Substitutions in an antibody Fv designed against a Curtobacterium DUF3846 domain-containing protein

Target, a DUF3846 domain-containing protein from Curtobacterium: MNARESTLQGTREQIGCRLVDVVRLDGRIDAWIDDEGMYAGERNDLATVAAVALGRSRAASPLFGTVLFLTYDEAGDTRSLSPDQYKAVLAAFEHARAALDRAEALTAVFRQQ

Starting Fv, numbered sequentially along each chain: VH: QVQLQESGPGLVKPSETLSLTCTVSGFPVSLADWHWVRQAPGKGLEWLGVIDPDGDTDYNTPFTSRLTISVDTSKNQFSLKLSSVTAADTAVYYCARGGGTYGGHWGQGTLVTVSS VL: EIVLTQSPDFQSVTPKEKVTITCRASQSVRIFLHWYQQKPDQSPKLLIKHASILQSGIPSRFSGSGSGTDFTLTINSLEAEDAATYYCQQSFSKRNTFGQGTKLEIK

Modelled complex:
């Protein structure tokens, strides 16, 4: 199994499905998702907000299920993230956690009214 | 399940505007990229254009002056208008959520004939 | 414009044989290359997304490979219902393009 085939098979196993889709983000980062996740999976708010921080349109649909972040080489073959890309994804998730925590706090305040 | 259905007149006179609507069910039209594709009789598939969730459009080069794609979120529809048609515009017209995120869904297609 | 060139344009094939169709892009489209099957009087049906991802409900005899500029659709052990026209499509550019099509017929 070549490296490209190994990476694809690993992606399918981590998502827990055979059907995967690709969302292109900034910095040569791709988010890999369940192609049918919107029908069967749960909404992934953390990954959705993180993807927006990484360049996804706010207007686009939410992401569902497990989301894997990968990159690609000059030939277009899927690769694990570089250290700098991993740091960028981690920062996007830290931002997303904080944004969601603020939204949850605001919702609790409005419910008291 | 996402479903797409084209509708509109099957016959259009030369020089007039071809107008088609795609009704989307099972997904909010505002949240995805939507495409128009056509196929002249006996010919291959021809991509016409796309509208994205930000409302931005991009059109195939031969159609940039004649084609308009738009969205009506209240009806969950998107539309195609092709002005100044000729017999060369006779084709089956498909609406699609083509390749890309959650894509690959196509309408059944509608034949539009341009004839006097 | 990204041009997709399919080969062959037409092929007459005996059932049970392996069929290979190629698609060459004029510039890299990475993995954003998709394969469709179209039977007469029907809309195109997505077979394979992102070069190699077989779609739900598509028989496992269909497979795809490639990245960058060179792509292959393979049908292992052709069946009669596979007689159709096959198109590749790229979505790397916002301005999508289709290949010219490959028509498969049964001998």
């Amino acid at each position: 199994m070549n490296a490209r085939e190994s990476t694809l098979q690993g992606t399918r196993e981590q998502i827990g499905c055979r059907l995967v889709d690709v969302v292109r983000l900034d910095g040569r980062i791709d988010a890999w998702i369940d192609d049918e996740g919107m029908y069967a999976g749960e909404r992934n708010d953390l990954a959705t907000v993180a993807a927006v921080a990484l360049g996804r349109s706010r207007a686009a649909s939410p992401l569902f299920g497990t989301v894997l972040f990968l990159t690609y080489d000059e030939a277009g073959d899927t690769r694990s993230l570089s250290p700098d890309q991993y740091k960028a994804v981690l920062a996007a998730f830290e931002h997303a956690r904080a944004a969601l925590d603020r939204a949850e706090a605001l919702t609790a305040v409005f419910r008291q009214q | 399940q996402v479903q797409l259905q084209e509708s509109g007149p099957g016959l259009v006179k030369p020089s007039e505007t071809l107008s088609l609507t795609c009704t989307v069910s099972g997904f909010p039209v505002s949240l995805a990229d939507w495409h128009w594709v056509r196929q002249a009789p006996g010919k291959g598939l021809e991509w016409l254009g796309v509208i994205d969730p930000d409302g931005d459009t991009d059109y195939n080069t031969p159609f940039t002056s004649r084609l308009t794609i738009s969205v009506d979120t209240s009806k969950n529809q998107f539309s195609l208008k092709l002005s100044s048609v000729t017999a060369a515009d006779t084709a089956v017209y498909y609406c699609a959520r083509g390749g890309g995120t959650y894509g690959g869904h196509w309408g059944q297609g509608t034949l539009v004939t341009v004839s006097s | 414009e990204i041009v997709l060139t399919q080969s062959p344009d037409f092929q007459s094939v005996t059932p049970k044989e392996k069929v290979t169709i190629t698609c060459r892009a004029s510039q890299s489209v990475r993995i954003f290359l998709h394969w469709y099957q179209q039977k007469p009087d029907q809309s195109p049906k997505l077979l394979i997304k992102h070069a190699s991802i077989l779609q739900s409900g598509i028989p496992s005899r269909f497979s795809g490979s490639g990245s960058g500029t060179d792509f292959t659709l393979t049908i292992n052990s052709l069946e009669a219902e596979d007689a159709a026209t096959y198109y590749c499509q790229q979505s790397f550019s916002k301005r999508n393009t289709f290949g010219q099509g490959t028509k498969l017929e049964i001998k």

All structures and effects on binding were computed predictions, not measurements.

(1) Tryptophan in place of light-chain Ser91, in CDR-L3, left predicted binding essentially unchanged. Either residue hydrogen-bonded to target Arg24 through its backbone, which may explain why side-chain size mattered little. Heavy-chain Tyr102 gained a hydrogen bond to the backbone of target Phe64, without evident benefit. The starting design remained the incumbent.

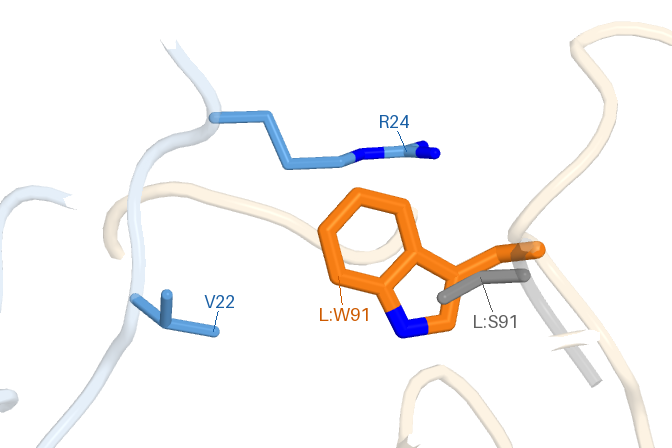
Tryptophan in place of light-chain Ser91, with target Val22 and Arg24 (old side chain gray, new side chain orange, target residues blue). Dashes in these pictures mark polar contacts in a single prediction; a bond that most other predictions lack is treated as absent in the text.

(2) Tyrosine in place of heavy-chain Ala32, in CDR-H1, gave a predicted gain. Alanine had made no consistent contact, whereas tyrosine rested against target Met38 and Ser61. The ring probably reached a surface that a methyl group could not. This candidate became the incumbent.

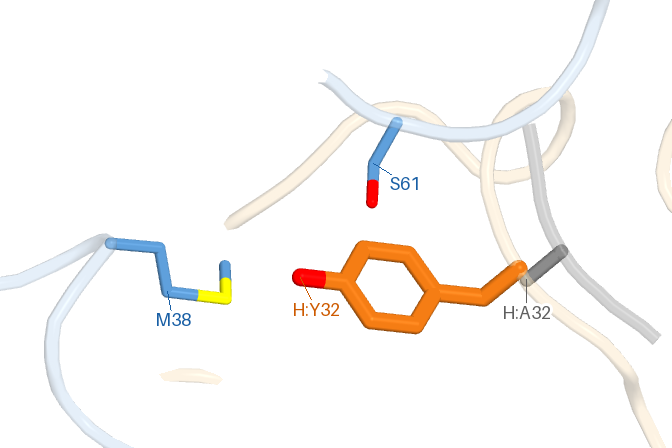
Tyrosine in place of heavy-chain Ala32, with target Met38 and Ser61.

(3) With asparagine in place of heavy-chain Leu31 (CDR-H1) and phenylalanine in place of light-chain Leu54 (CDR-L2), predicted binding was improved. Asparagine kept leucine's packing and backbone-to-backbone hydrogen bond with target Ser61, and added contact with target Ala60 and a hydrogen bond to the backbone of target Ala59. Light-chain position 54 made no steady contact before or after, and heavy-chain Val2 lost contact with target Tyr39. The amide offered a plausible explanation, but neither substitution was tested alone. Both were carried forward.

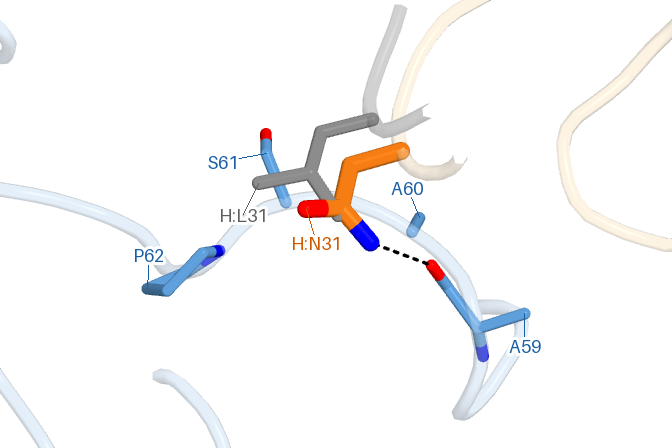
Asparagine in place of heavy-chain Leu31, with target Ala59, Ala60, Ser61 and Pro62.

(4) Aspartate in place of heavy-chain Tyr32 was predicted to be harmful. The short, charged side chain did not reproduce the ring's contacts with target Met38 and Ser61, again suggesting that bulk was useful here. Among other shifts, heavy-chain Asn31 lost its hydrogen bond to target Ala59. Tyrosine was retained.

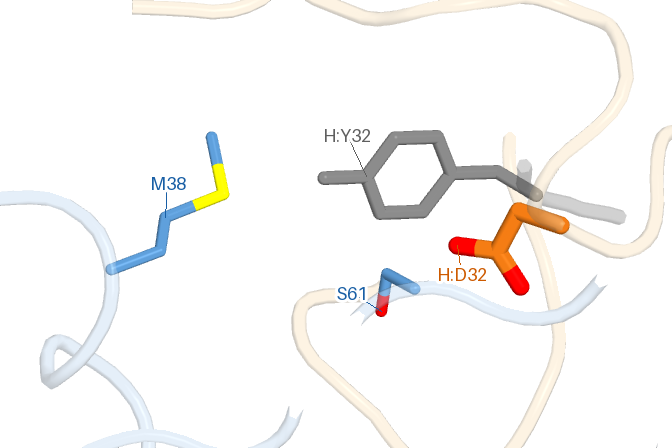
Aspartate in place of heavy-chain Tyr32, with target Met38 and Ser61.

(5) Arginine in place of heavy-chain Gly100 (CDR-H3), together with phenylalanine in place of light-chain Arg30 (CDR-L1), produced a large predicted loss. The candidate could not be placed reliably on the target, so its contacts were unknown. In the incumbent, the glycine grazed target Asp21, while the arginine formed a salt bridge with target Asp30 and lay against target Tyr72. Loss of that charge pair or crowding in CDR-H3 could have been responsible. Neither substitution was kept.

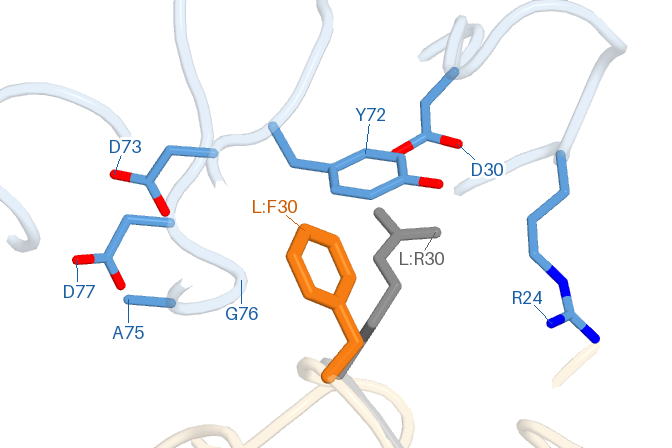
Phenylalanine in place of light-chain Arg30, overlaid on the incumbent's pose, with target Arg24, Asp30 and Tyr72 among the residues drawn.

(6) Glycine in place of heavy-chain Asn31 was expected to help, and the candidate became the incumbent. Glycine preserved the backbone-to-backbone hydrogen bond with target Ser61 but gave up the bond to target Ala59 and the packing against target Ala60 and Ser61. The contacts did not explain the gain, although they suggested that the amide was dispensable.

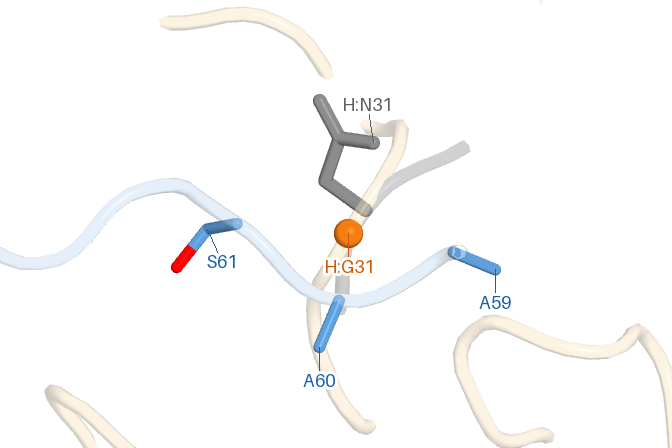
Glycine in place of heavy-chain Asn31, with target Ala59, Ala60 and Ser61.

(7) The next candidate carried methionine in place of heavy-chain Gly31, leucine in place of light-chain Arg30, and arginine in place of both light-chain Ser52 and Ser56 (CDR-L2). Predicted binding was greatly reduced, and no reliable complex emerged. Of the serines, only light-chain Ser56 had even brushed the target, at Glu36. Leucine could not form the salt bridge to target Asp30, a possible cause shared with candidate 5 but isolated in neither. The incumbent stood.

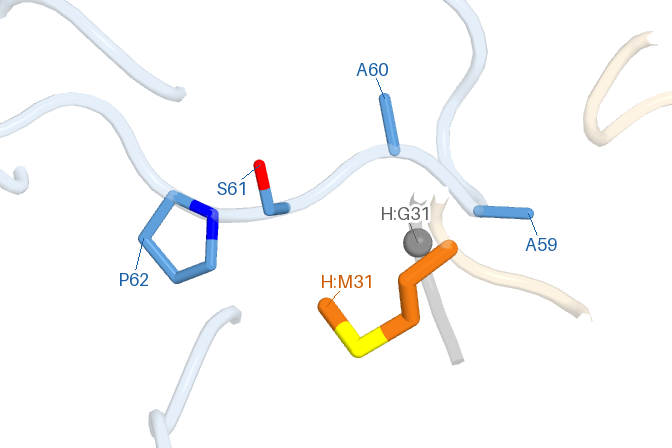
Methionine in place of heavy-chain Gly31, with target Ala59, Ala60, Ser61 and Pro62.

(8) Asparagine in place of both heavy-chain Gly31 and Gly100, leucine in place of heavy-chain Gly98 (CDR-H3), and leucine in place of light-chain Phe54 together yielded a predicted gain. Heavy-chain Asn31 recovered its hydrogen bond to the backbone of target Ala59, heavy-chain Asn100 settled against target Arg24, and heavy-chain Leu98 made no lasting contact. Light-chain position 54 bonded to target Arg18 through its backbone with either side chain. Elsewhere, heavy-chain Gln1 gained a backbone hydrogen bond to target Tyr39, while target Arg24 lost its bond to light-chain Ser91 and came near the like-charged light-chain Arg30. The new CDR-H3 packing may have contributed, but no single substitution could be credited. All four entered the incumbent.

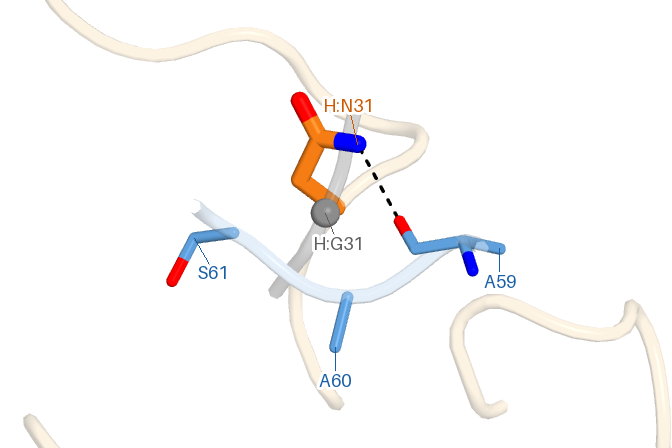
Asparagine in place of heavy-chain Gly31, with target Ala59, Ala60 and Ser61.

(9) Isoleucine in place of light-chain Phe32, in CDR-L1, was expected to hurt severely. The ring had lain against target Val22 and Arg24, whereas isoleucine held no steady contact, and heavy-chain Asn100 also parted from target Arg24. A flat aromatic face probably suited the valine and the long arginine side chain better than a branched aliphatic group did. Phenylalanine was kept.

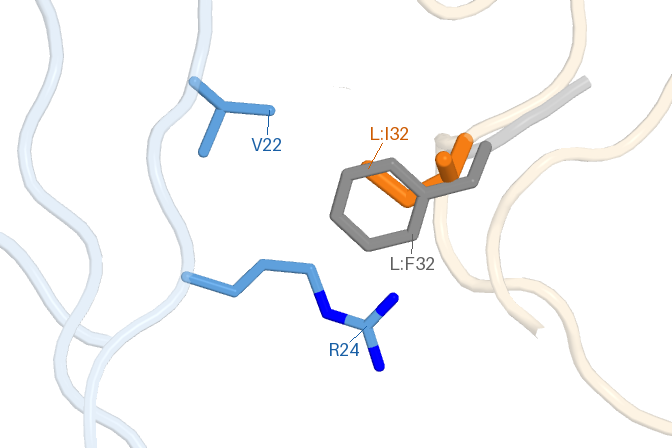
Isoleucine in place of light-chain Phe32, with target Val22 and Arg24.

(10) Glutamate in place of heavy-chain Tyr102, in CDR-H3, caused a large predicted loss. Tyrosine had nestled against target Ile33, Asp35 and Met38, with a backbone hydrogen bond to target Asp21. Glutamate only skimmed target Asp35 and Tyr39, and neighboring heavy-chain Asn100 and Thr101 lost contacts too. A carboxylate was probably a poor match for a site both hydrophobic and acidic. The candidate was set aside.

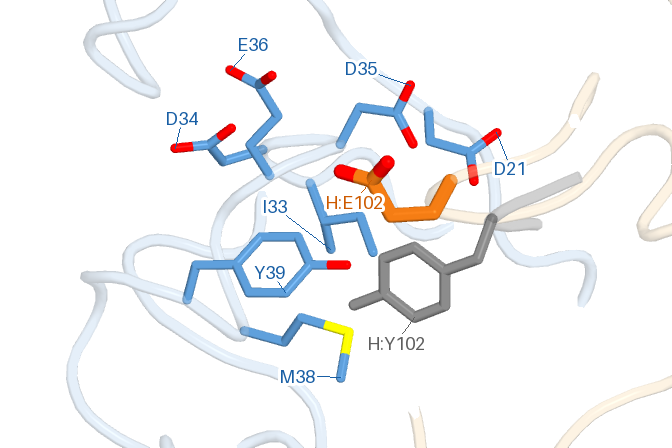
Glutamate in place of heavy-chain Tyr102, with target residues including Asp21, Ile33, Asp35, Met38 and Tyr39.

(11) This candidate combined leucine in place of both heavy-chain Asn31 and Thr101 (CDR-H3), glycine in place of heavy-chain Asn100, and arginine in place of light-chain Gln55 (CDR-L2). It was predicted to be very harmful. Heavy-chain position 31 lost its bond to target Ala59, and heavy-chain position 100 its packing against target Arg24. Heavy-chain Leu101 touched target Asp21, Val23 and Ile33 but lacked a hydroxyl to bond to the backbone of target Val22. Light-chain Arg55 lost glutamine's marginal contacts. Added hydrophobic contact apparently did not offset these losses, whose separate effects were unresolved. The incumbent was retained.

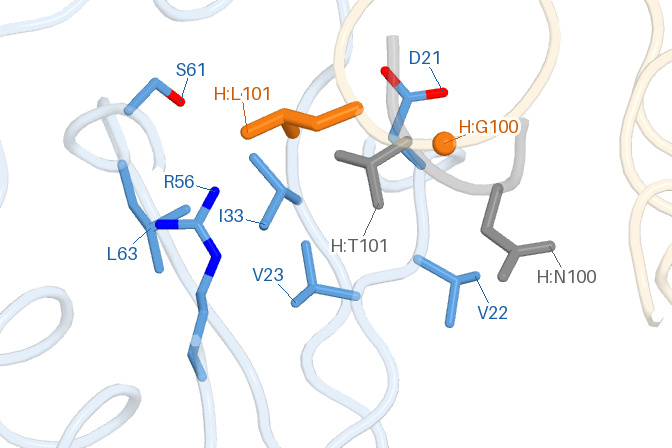
Leucine in place of heavy-chain Thr101 and glycine in place of heavy-chain Asn100, with target residues including Asp21, Val22, Val23 and Ile33.

(12) Phenylalanine in place of heavy-chain Tyr102 was predicted to be harmless. It maintained the backbone hydrogen bond to target Asp21 and the packing against target Ile33 and Met38, though not Asp35. Taken with candidate 10, this suggested that the ring mattered and the hydroxyl added little. With no clear gain, tyrosine stayed.

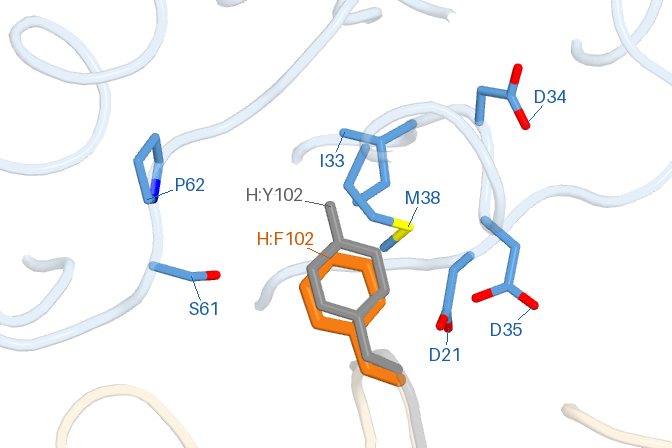
Phenylalanine in place of heavy-chain Tyr102, with target residues including Asp21, Ile33, Asp35 and Met38.

(13) With histidine in place of light-chain Lys49, a framework residue, predicted binding was sharply reduced. Lysine had formed salt bridges with target Asp21 and Asp35, whereas histidine leaned on target Val20. CDR-H3 contacts also rearranged, with heavy-chain Thr101 losing its bond to target Val22. Shorter and mostly uncharged at neutral pH, histidine probably could not satisfy the acidic pair. Lysine remained in the incumbent.

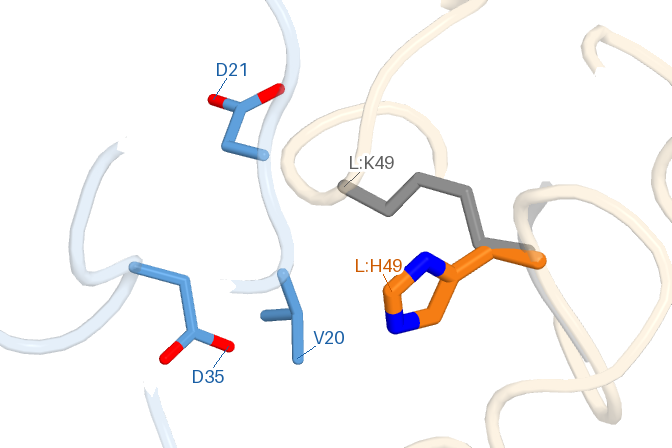
Histidine in place of light-chain Lys49, with target Val20, Asp21 and Asp35.

(14) Valine in place of heavy-chain Asn100, tryptophan in place of heavy-chain Thr101, tyrosine in place of light-chain Lys49 and isoleucine in place of light-chain Gln55 were together expected to hurt greatly. The modelled complex was too uncertain for contacts to be assigned. Removing the lysine's charge was a likely contributor, given candidate 13, although the bulky tryptophan and the loss of threonine's bond to target Val22 could also have mattered. None was adopted.

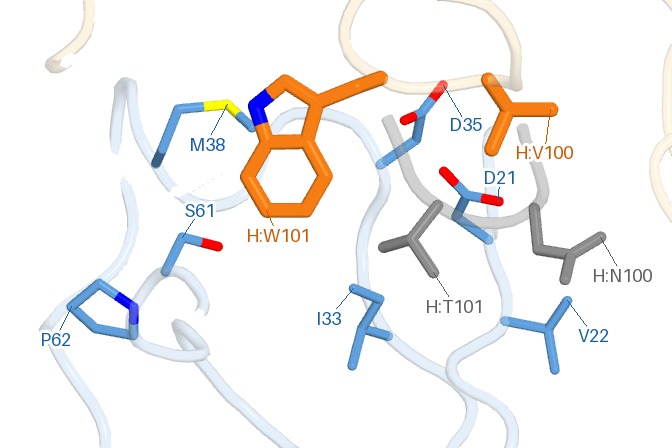
Tryptophan in place of heavy-chain Thr101 and valine in place of heavy-chain Asn100, overlaid on the incumbent's pose, with target residues including Asp21, Val22, Ile33 and Asp35.

(15) Serine in place of light-chain Arg30 led to a large predicted loss. Serine kept contact with target Tyr72, bonded to the backbone of target Gly76 and removed the like-charge pairing with target Arg24, while light-chain Ser67 gained contacts with target Gly76 and Asp77. However, the salt bridge to target Asp30 disappeared, as did the bond from heavy-chain Gln1 to target Tyr39. The salt bridge probably outweighed the additions, consistent with candidates 5 and 7. Arginine was retained.

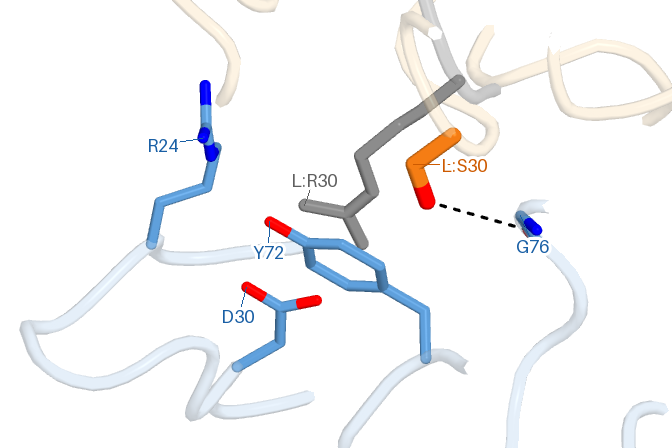
Serine in place of light-chain Arg30, with target Arg24, Asp30, Tyr72 and Gly76.

The best design overall was candidate 8: VH: QVQLQESGPGLVKPSETLSLTCTVSGFPVSNYDWHWVRQAPGKGLEWLGVIDPDGDTDYNTPFTSRLTISVDTSKNQFSLKLSSVTAADTAVYYCARLGNTYGGHWGQGTLVTVSS VL: EIVLTQSPDFQSVTPKEKVTITCRASQSVRIFLHWYQQKPDQSPKLLIKHASILQSGIPSRFSGSGSGTDFTLTINSLEAEDAATYYCQQSFSKRNTFGQGTKLEIK

Its interface was modelled with confidence, and predicted binding was greatly improved over the start. It carried heavy-chain Asn31, Tyr32, Leu98 and Asn100, while the light chain had returned to its starting sequence.

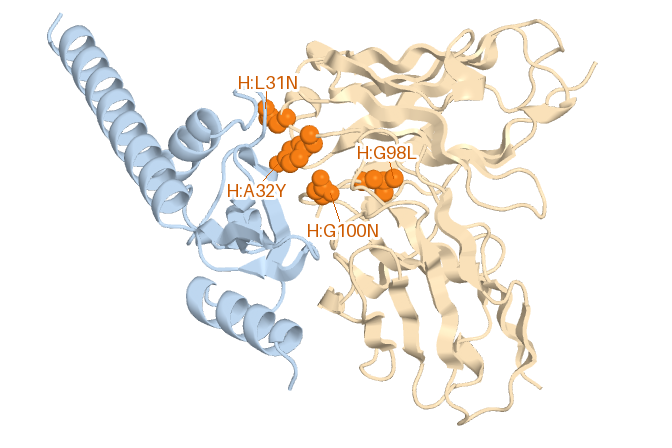
The final complex, with the target pale blue, the binder pale orange and the side chains that differ from the start as orange spheres.

The predictions favored positive charges opposite the target's aspartates: light-chain Lys49 at target Asp21 and Asp35, and light-chain Arg30 at target Asp30. They also favored aromatic rings, with light-chain Phe32 against target Val22 and Arg24, heavy-chain Tyr32 against target Ser61, and tyrosine or phenylalanine at heavy-chain position 102 against target Ile33 and Met38. Heavy-chain position 31 held target Ser61 through its backbone and accepted asparagine or glycine, with glycine ahead in the only direct comparison. Small polar residues appeared suitable at heavy-chain positions 100 and 101, although that evidence came only from combined substitutions. The predictions argued against removing either positive charge, even in exchange for new hydrogen bonds, and against trading the heavy-chain rings for acids or the light-chain ring for a branched aliphatic side chain.